The target is a DUF7241 domain-containing protein, a small protein whose family name marks a domain of unknown function; the chain shown may be one domain of it. The binder is a nanobody, a single antibody domain that reaches its target mainly through three variable loops, the CDRs.

Target sequence: MSDADTARRNGWTVGTRLASDEGRGETIIEITAIGEEHVLAKTISHAGRPAPYGESLWTFVCRDWREVPR

Starting nanobody: QVQLVESGGGSVQAGGSLRLSCAASGTTSSIRAVGWFRQAPGKEREGVAALIISYGRTYYADSVKGRFTVSLDNAKNTVYLQMNSLKPEDTALYYCAARTRKYSSNIGPEGFDYWGQGTQVTVSA

The two are predicted to dock like this:
């Protein structure tokens, strides 16, 4: 199951914000594109601090992600 | 403490093939993901291919999918990028990268903490 399939199964769309604890604090990302197989996202924050990294590929296989409000 | 050294770059005609190698040394058992990135003059570094080792999961940029293959030889601690059907737009400095952090799901450049020096690939029309 691809990362894009995971997003579709969960009802996540462009603009959805997702959170996970990637160690050392919570990471929040925002989906910017959902392709056939891949998901692009940008980092919103890490451990409560802004982390405005640019758009990149993200994987959902390493840990659970949950939807959070904007 | 991981060191990465790329090799196998060079000049090739369009339609040709090259295989890049990335030899890893140091605490290589801590490597959790490997990737290939490239940077052409005047452009940002972009992801080409990645392998999440524990999940056996591969990723490819759309522009190289079906033409490039990433692989790992654990016995030799060496990552390969097989590049087929090369095009002039593949011309770039190619970097090998490794991630030892367990806690990153970002497979862009920010998700990798060790980098090689780069090897040049030049594809002529």
């Amino acid at each position: 199951m691809s990362d894009a399939d995971t997003a579709r199964r969960n009802g996540w769309t462009v603009g959805t914000r997702l959170a996970s604890d990637e160690g050392r604090g919570e990471t929040i990302i925002e989906i910017t594109a959902i392709g056939e197989e891949h998901v692009l996202a940008k980092t919103i924050s890490h451990a409560g601090r802004p982390a405005p990294y640019g758009e990149s590929l993200w994987t959902f296989v390493c840990r659970d992600w949950r939807e959070v409000p904007r | 403490q991981v060191q990465l050294v790329e090799s196998g770059g060079g000049s090739v005609q369009a339609g040709g093939s090259l295989r890049l190698s990335c030899a890893a040394s140091g605490t290589t058992s801590s490597i959790r993901a490997v990737g290939w990135f490239r940077q052409a003059p005047g452009k940002e570094r972009e992801g080409v291919a990645a392998l999440i080792i524990s999940y056996g999961r591969t990723y490819y940029a759309d522009s190289v999918k079906g033409r490039f293959t990433v692989s790992l030889d654990n016995a030799k601690n060496t990552v390969y990028l097989q590049m087929n059907s090369l095009k002039p737009e593949d011309t770039a400095l190619y970097y090998c990268a490794a991630r030892t952090r367990k806690y990153s799901s970002n497979i862009g450049p920010e998700g990798f903490d060790y980098w090689g020096q780069g090897t040049q690939v030049t594809v002529s029309a």

Residue numbers simply count along each chain, so the nanobody's do not follow an antibody numbering scheme. Every structure and every verdict on binding here is computed, and none has been measured.

The site on the target is mostly loop. Its centre is a stretch from Ser56 through Leu57, Trp58 and Thr59 to Val61, Cys62 and Arg63, with Trp65 close by. Around it lie charged residues: Asp3 near the start of the chain, Glu22 and Arg24 in one loop, and Glu37 in another. It therefore offers greasy and aromatic surface, exposed backbone and charges of both signs. In the starting model, CDR3 of the nanobody runs along the central stretch, pairing backbone to backbone with Leu57 and Thr59. CDR2 covers Val61, Cys62 and Thr59 with tyrosines and places Arg57 against Asp3, while Lys65 in the framework forms a salt bridge with Glu37.

The first round makes the mutation Ser104→Gln in CDR3. The serine has only marginal contact with the target's Glu22 and Arg63. The variant is predicted to bind better, and Gln104 is carried forward. The glutamine itself still makes only light contact, now with Glu22, Trp58 and Cys62, while the binder's Ile52 settles against Thr59 and Cys62. A longer polar side chain probably suits this mixed surface better than a short one.

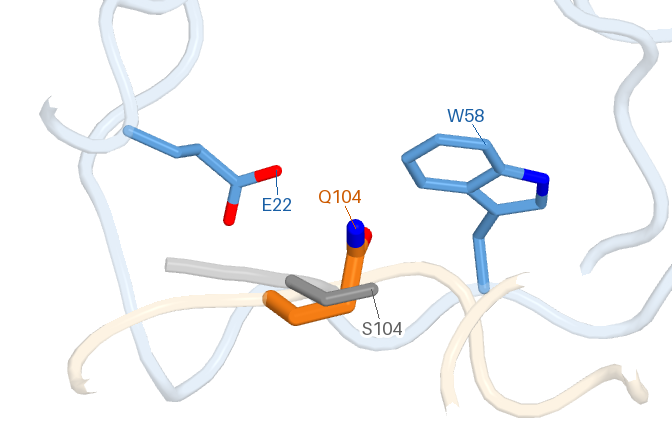
Close-up of Ser104→Gln, with the old side chain in gray, the new one in orange and the target's Glu22 and Trp58 in blue. Dashes in these pictures mark polar contacts in a single prediction; a bond that most other predictions lack is treated as absent in the text.

Next comes Asn106→His, also in CDR3. Asn106 hydrogen-bonds to the target's Ser56 and lies against Trp58. The variant is predicted to bind far worse, so Asn106 stays. The model gives no reliable placement for the histidine, so its contacts cannot be read. The swap trades a compact amide for a larger ring, which may be hard to fit here.

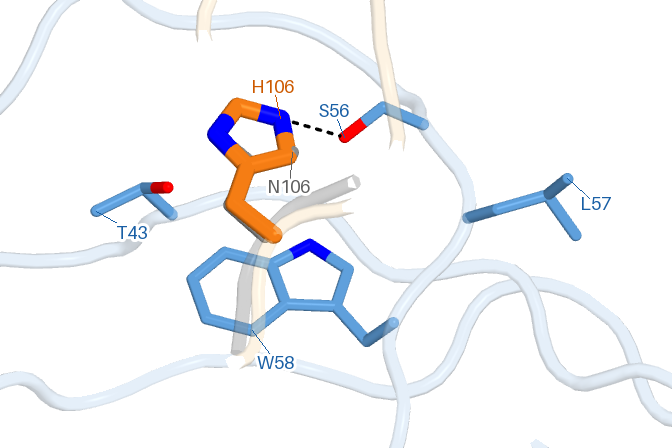
Close-up of Asn106→His, with the target's Thr43, Ser56, Leu57 and Trp58.

A triple mutation follows: Tyr55→Leu/Gln104→Phe/Ser105→Ala. Tyr55, in CDR2, packs against Val61 and Cys62 and hydrogen-bonds to the backbone of Val61. Gln104 makes its light contacts, and Ser105 hydrogen-bonds to Glu22 and Thr59 while resting on Trp58, Thr59 and Trp65. The combination is predicted to bind far worse and is dropped. No dependable interface is modelled. All three changes remove polar groups, a plausible handicap at a site rich in hydrogen bonds, but the blame cannot be divided among them.

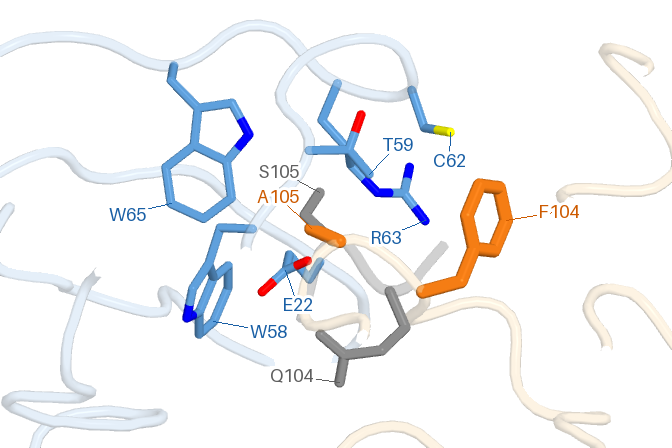
Close-up of Ser105→Ala and Gln104→Phe, with the target's Glu22, Trp58, Thr59, Cys62, Arg63 and Trp65.

The next round tries Ile107→Tyr. Ile107 sits in CDR3, where its backbone pairs with that of Leu57 and its side chain packs on the same residue. The variant is predicted to bind far worse, and the isoleucine is kept. Tyr107 retains the backbone pairing and touches both Leu57 and Thr59; Tyr59 of the binder also gains contact with Leu57, while Ile52 loses Cys62. The contact list hardly accounts for so large a drop, though the bulk of the ring may strain the fit.

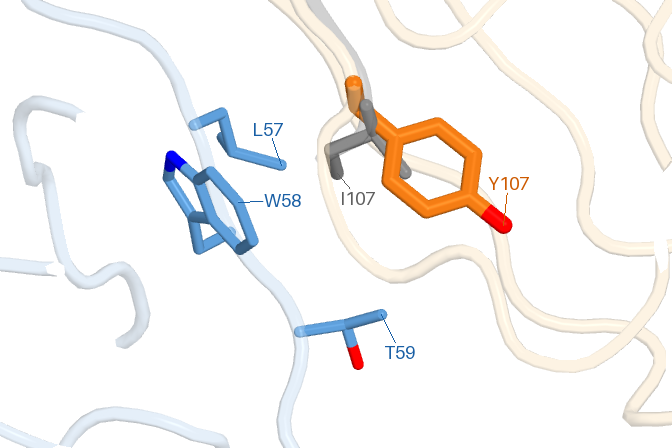
Close-up of Ile107→Tyr, with the target's Leu57, Trp58 and Thr59.

Arg101→Asn changes a CDR3 residue that only grazes the target's Arg24. The variant is predicted to bind better, and Asn101 joins Gln104 in the best design so far. The new side chain also just grazes Arg24. Elsewhere, the backbone of Tyr103 now hydrogen-bonds to Arg63 and Ile107 reaches Trp58, while Ser105 gives up its hydrogen bonds to Glu22. The likeliest gain is electrostatic: two positive charges no longer face each other.

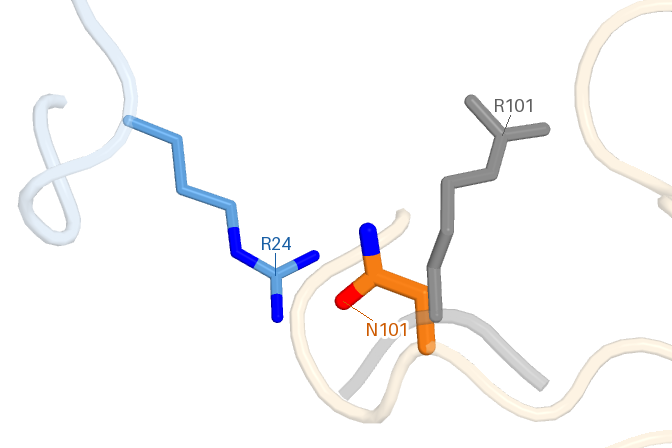
Close-up of Arg101→Asn, with the target's Arg24.

Another triple is Ser54→Ala/Asn106→His/Ile107→Leu. Ser54, in CDR2, has no steady contact with the target. Asn106 holds Ser56 and Trp58, and Ile107 packs on Leu57, Trp58 and Thr59 while pairing with the backbone of Leu57. The set is predicted to bind far worse, and none of it is kept. Yet His106 reproduces the asparagine's contacts, and Leu107 loses only Trp58. Tyr59 also leaves His38, and Glu110 gains Tyr53. These shifts do not explain the result, and the round cannot say which mutation does the damage.

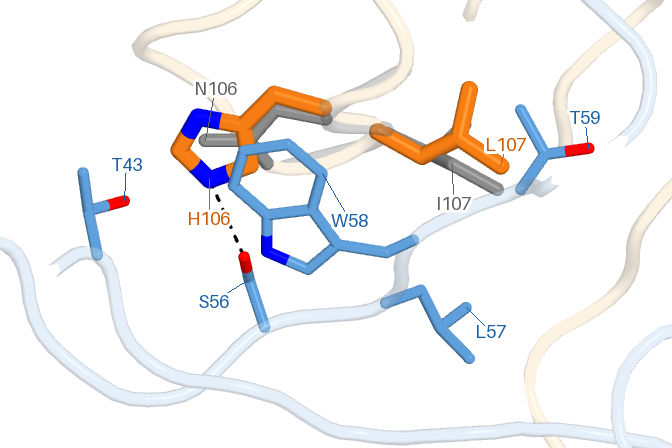
Close-up of Asn106→His and Ile107→Leu, with the target's Thr43, Ser56, Leu57, Trp58 and Thr59.

Asn106→His is now made alone on the best design so far, which carries Gln104 and Asn101. The asparagine still bonds to Ser56 and packs on Trp58. The variant is predicted to bind far worse, and Asn106 remains. This time the histidine has a readable pose: it keeps both contacts and adds Tyr53, while Ser105 regains its hydrogen bonds to Glu22. On paper the interface looks richer, so the contacts do not explain the loss.

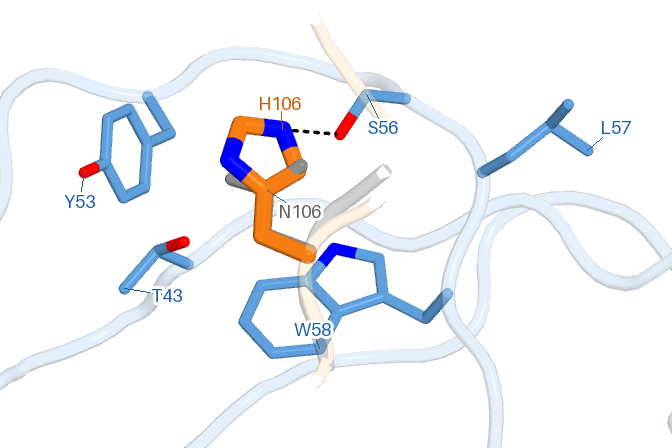
Close-up of Asn106→His, with the target's Thr43, Tyr53, Ser56, Leu57 and Trp58.

Ile107→Leu is likewise tested by itself. Ile107 packs on Leu57, Trp58 and Thr59, and its backbone pairs with that of Leu57. The variant is predicted to bind about equally well, and with no gain to show, the isoleucine stays. Leu107 keeps the pairing and its hold on Leu57 and Thr59 but leaves Trp58. Glu110 picks up Tyr53, while Tyr55 loses Cys62 and Tyr103 loses its backbone bond to Arg63. The two side chains are alike in size and greasiness, which fits the near-tie.

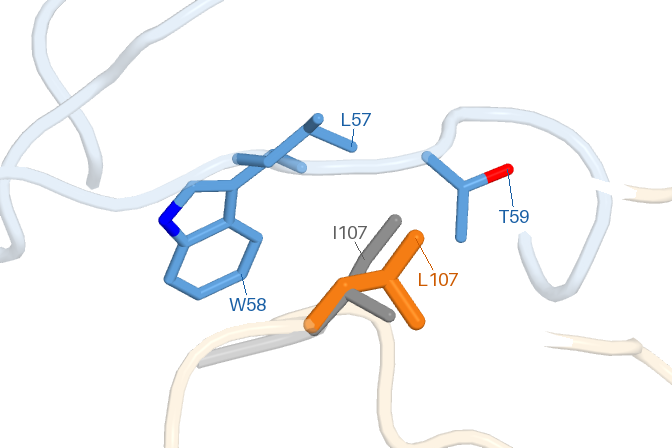
Close-up of Ile107→Leu, with the target's Leu57, Trp58 and Thr59.

Tyr103→Gln alters a CDR3 residue that lies on Glu22 and Arg63 and whose backbone hydrogen-bonds to Arg63. The variant is predicted to bind worse, so the tyrosine is retained. Gln103 keeps the backbone bond, but its side chain packs on Cys62 instead. Ser105 regains Glu22 and Glu110 gains Tyr53, while Ile107 loses Trp58. Giving up a broad aromatic ring that covers Glu22 and Arg63 is the probable cost.

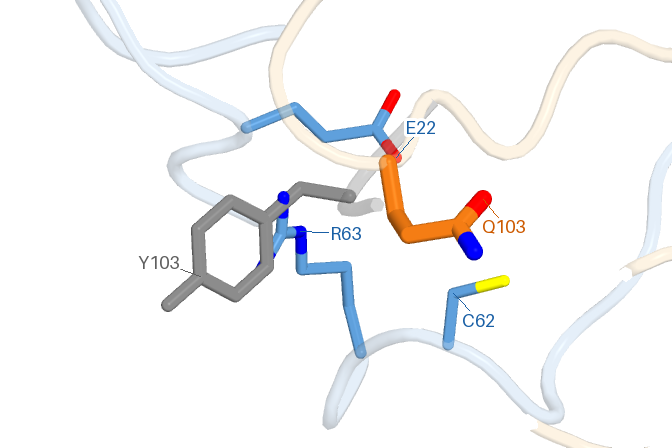
Close-up of Tyr103→Gln, with the target's Glu22, Cys62 and Arg63.

The next combination is Arg57→Trp/Tyr103→Asn/Ser105→Gln. Arg57, in CDR2, forms a salt bridge with Asp3 and hydrogen-bonds to the backbone of Met1. Tyr103 covers Glu22 and Arg63, and Ser105 packs on Trp58, Thr59 and Trp65 while pairing with the backbone of Thr59. The variant is predicted to bind far worse and is set aside. It yields no trustworthy pose. Tryptophan cannot replace arginine's charge opposite Asp3, which may contribute, but the three effects are not separated.

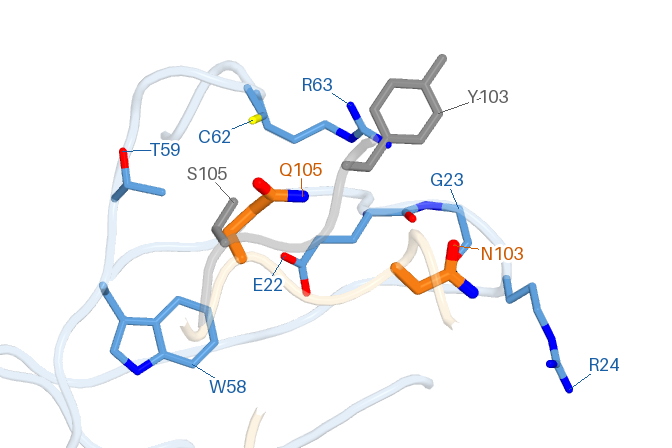
Close-up of Ser105→Gln and Tyr103→Asn, with the target's Glu22, Gly23, Arg24, Trp58, Thr59, Cys62 and Arg63.

Tyr55→Leu now stands alone. The tyrosine packs on Val61 and Cys62 and hydrogen-bonds to the backbone of Val61. The variant is predicted to bind worse, and Tyr55 is kept. Leu55 still touches Val61 but loses Cys62 and, having no hydroxyl, the hydrogen bond. Further off, Tyr59 leaves His38 and Tyr103 loses its backbone bond to Arg63. The missing polar group and smaller surface are a reasonable explanation.

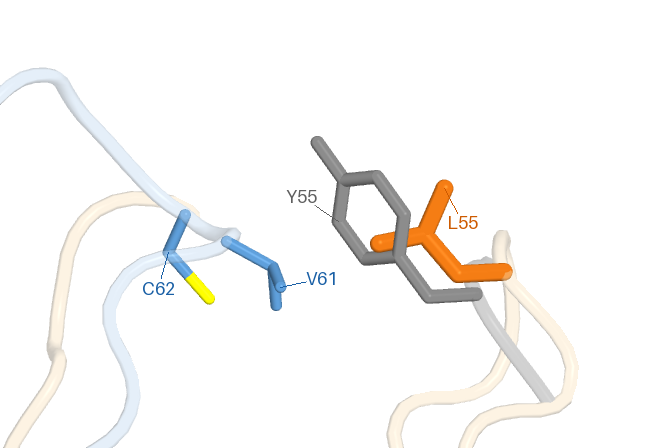
Close-up of Tyr55→Leu, with the target's Val61 and Cys62.

Ser105→Trp puts the largest natural side chain where a small one rests on Trp58, Thr59 and Trp65 and its backbone pairs with Thr59. The variant is predicted to bind far worse, and the serine stays. The modelled pose is too uncertain to read. Size is the natural suspect, since a residue so closely surrounded by the target probably leaves little room for an indole.

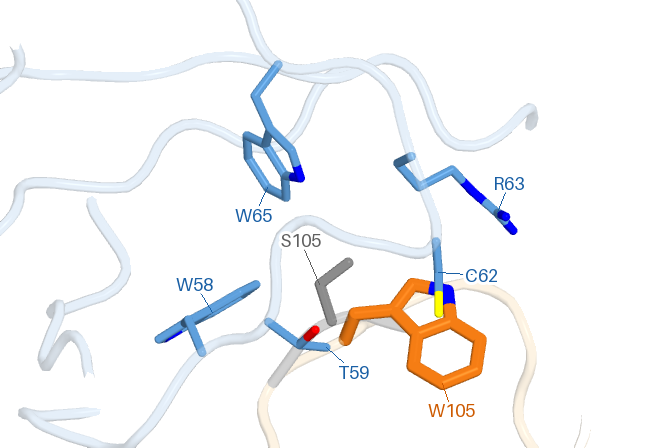
Close-up of Ser105→Trp, with the target's Trp58, Thr59, Cys62, Arg63 and Trp65.

Tyr59→Phe removes a single hydroxyl from CDR2. Tyr59 hydrogen-bonds to Asp3 and Thr59 of the target and packs on His38. The variant is predicted to bind worse, and the tyrosine is kept. Phe59 retains the ring, which now packs on the target's Thr59, but both hydrogen bonds and the His38 contact are gone. Here the lost hydroxyl is a direct and likely cause.

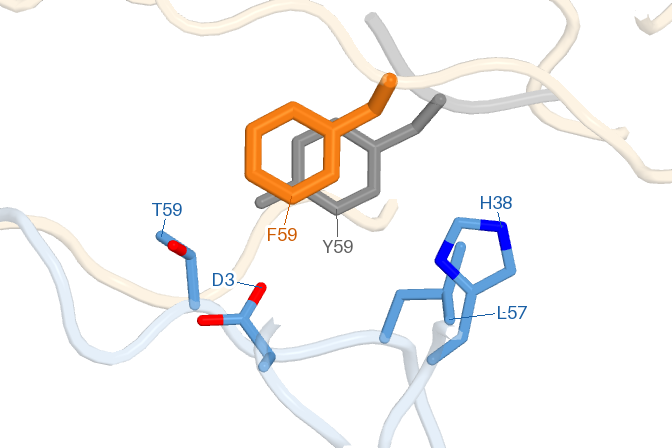
Close-up of Tyr59→Phe, with the target's Asp3, His38, Leu57 and Thr59.

Ser105→Ala, on its own, trims the serine that packs on Trp58, Thr59 and Trp65. The variant is predicted to bind far worse, and Ser105 holds its place. Surprisingly, Ala105 keeps all that packing and the backbone pairing with Thr59, and its backbone adds a bond to Glu22. Asn101 also bonds to the backbone of Glu22, and Glu110 gains Tyr53. The hydroxyl seems to matter, but the contacts do not show why.

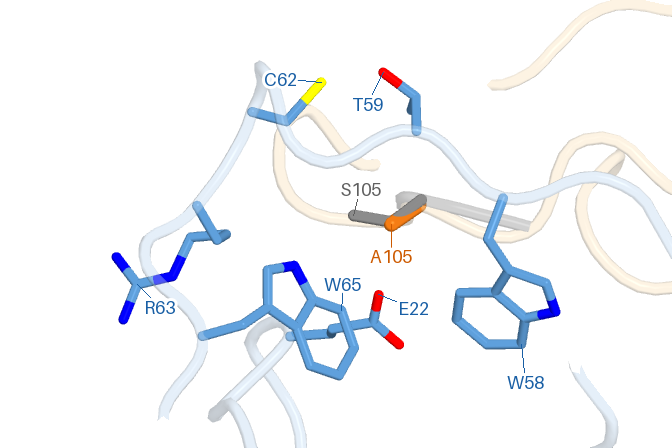
Close-up of Ser105→Ala, with the target's Glu22, Trp58, Thr59, Cys62, Arg63 and Trp65.

Lys102→Leu replaces a charged CDR3 side chain that barely meets the target's Cys62. The variant is predicted to bind far worse, so the lysine remains. Leu102 makes the same faint contact. Ser105 regains its bonds to Glu22, while Tyr103 loses its backbone bond to Arg63. Losing the positive charge may hurt, but no contact made by the lysine's side chain accounts for the size of the fall.

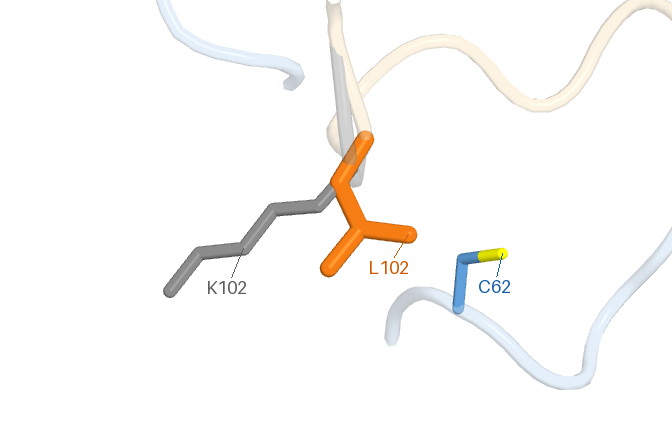
Close-up of Lys102→Leu, with the target's Cys62.

Asn106→Thr offers the Ser56 and Trp58 site a different small polar residue in place of the asparagine that bonds to one and packs on the other. The variant is predicted to bind far worse, and Asn106 is kept. No pose is firm enough to interpret. Threonine still has a hydroxyl but lacks the amide, which may be what Ser56 needs.

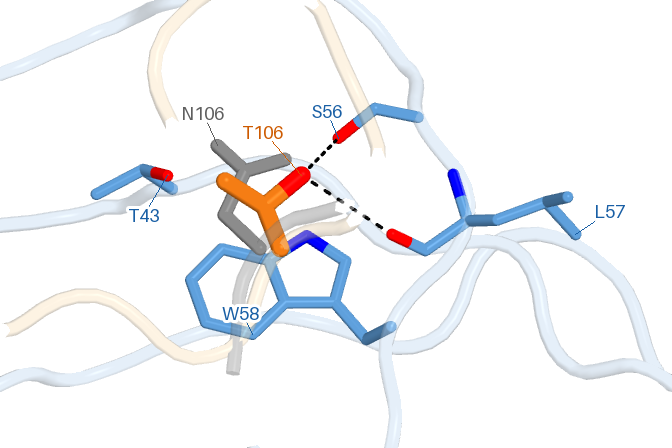
Close-up of Asn106→Thr, with the target's Thr43, Ser56, Leu57 and Trp58.

The following round combines Tyr55→Thr/Tyr103→Met/Gln104→Met. Tyr55 holds Val61 and Cys62, Tyr103 covers Glu22 and Arg63, and Gln104 brushes Cys62. The trio is predicted to bind far worse and is not adopted. The model cannot place the new side chains with confidence. Two aromatic rings disappear together, a likely weakness, though the share owed to each mutation is unknown.

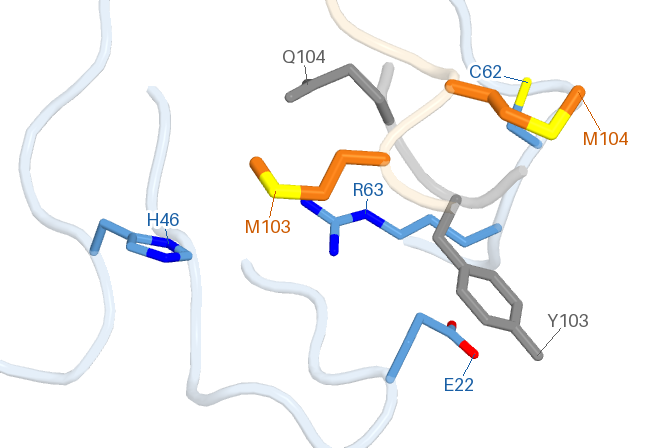
Close-up of Tyr103→Met and Gln104→Met, the variant laid onto the earlier design's pose, with the target's Glu22, His46, Cys62 and Arg63.

Arg99→Gly/Asn106→His/Ile107→Leu changes three CDR3 residues. Arg99 barely meets Cys62, Asn106 holds Ser56 and Trp58, and Ile107 packs on Leu57, Trp58 and Thr59. The combination is predicted to bind better, and all three mutations are carried forward. Gly99 has no steady contact. His106 keeps Ser56 and Trp58, and its backbone adds a bond to Glu22; Leu107 keeps Leu57 and Thr59. Thr100 and Asn101 now hydrogen-bond to Arg24, and Asn101 also packs on Glu22. In exchange, Tyr55 loses its bond to Val61, Tyr59 loses His38 and Tyr103 loses its backbone bond to Arg63. Removing the positive charge of Arg99 may ease the approach to Arg24, but the gain belongs to the set, as Arg99→Gly is never tested alone.

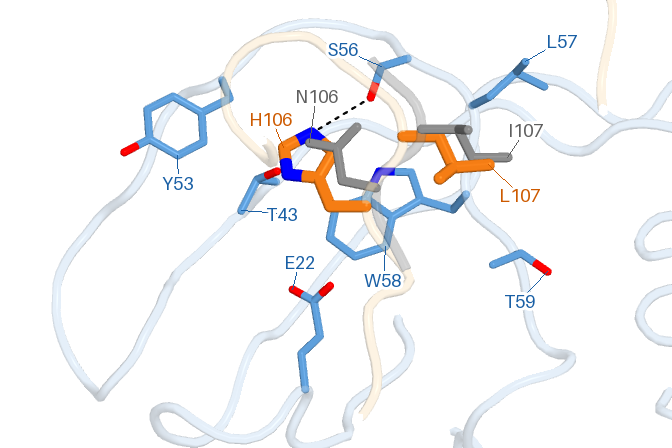
Close-up of Asn106→His and Ile107→Leu, with the target's Glu22, Thr43, Tyr53, Ser56, Leu57, Trp58 and Thr59.

Ser105→Tyr is made on this new background, where Ser105 packs on Glu22, Trp58, Thr59 and Trp65 and its backbone bonds to both Glu22 and Thr59. The variant is predicted to bind far worse, and the serine stays. Its pose cannot be trusted. As with tryptophan, a large ring is probably too much for this close-packed spot.

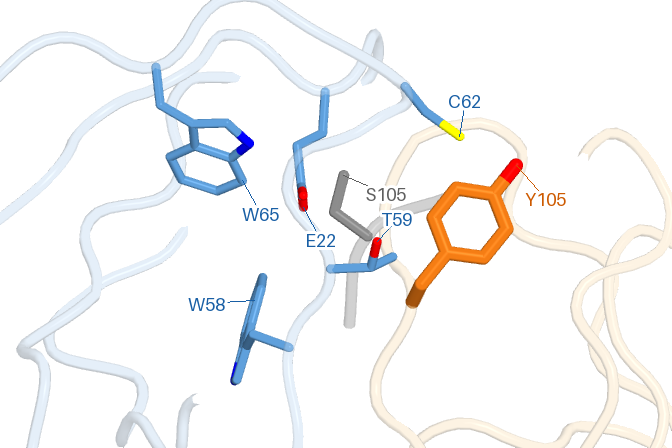
Close-up of Ser105→Tyr, with the target's Glu22, Trp58, Thr59, Cys62 and Trp65.

The best design overall therefore carries Gly99, Asn101, Gln104, His106 and Leu107, and it is predicted to bind far better than the starting nanobody.

Final nanobody: QVQLVESGGGSVQAGGSLRLSCAASGTTSSIRAVGWFRQAPGKEREGVAALIISYGRTYYADSVKGRFTVSLDNAKNTVYLQMNSLKPEDTALYYCAAGTNKYQSHLGPEGFDYWGQGTQVTVSA

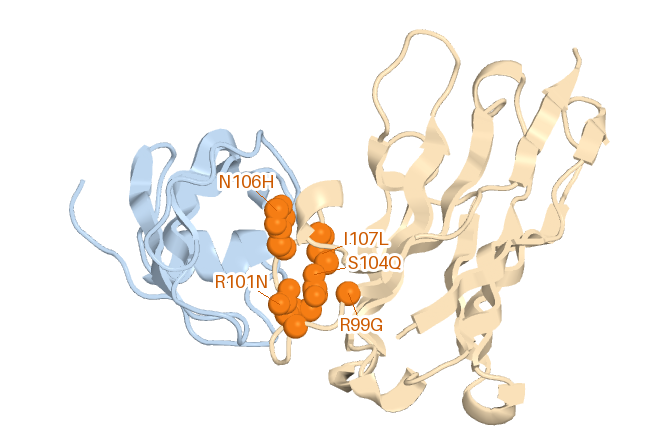
The whole final complex, with the target in pale blue, the binder in pale orange and the side chains that differ from the start as orange spheres.

What the predictions favor is a CDR3 that lies along Leu57 to Thr59 and also engages the Glu22 and Arg24 loop. Position 105 is the strictest: alanine, tryptophan and tyrosine each fail badly alone, so a serine is the safe choice. Position 107 wants a medium-sized greasy side chain; leucine and isoleucine are nearly interchangeable, while tyrosine is not. Position 106 needs a polar group for Ser56 that can also lie on Trp58. Asparagine serves well, threonine does not, and histidine succeeds only alongside Arg99→Gly and Ile107→Leu, so its value depends on its surroundings.

Near Arg24, a neutral polar residue at 101 is favored over arginine, and in the final model Asp113 adds a salt bridge to the same target residue. That is no case for stripping out every positive charge, because Lys102 cannot give way to leucine. Glutamine is preferred to serine at 104; the larger greasy residues there appear only in failed combinations, so they remain unjudged.

In CDR2, tyrosines at 55 and 59 are worth keeping, the first for its cover over Val61 and Cys62, the second for its hydroxyl's bonds to Asp3 and Thr59. Tyr103 likewise earns its place over glutamine by covering Glu22 and Arg63. Arg57, near Met1 and Asp3, and Lys65, paired with Glu37, look sensible on charge, but neither is tested alone. Above all, avoid bulk at 105 and 107, and do not rely on a contact list alone: several variants keep nearly every contact and are still predicted to bind far worse.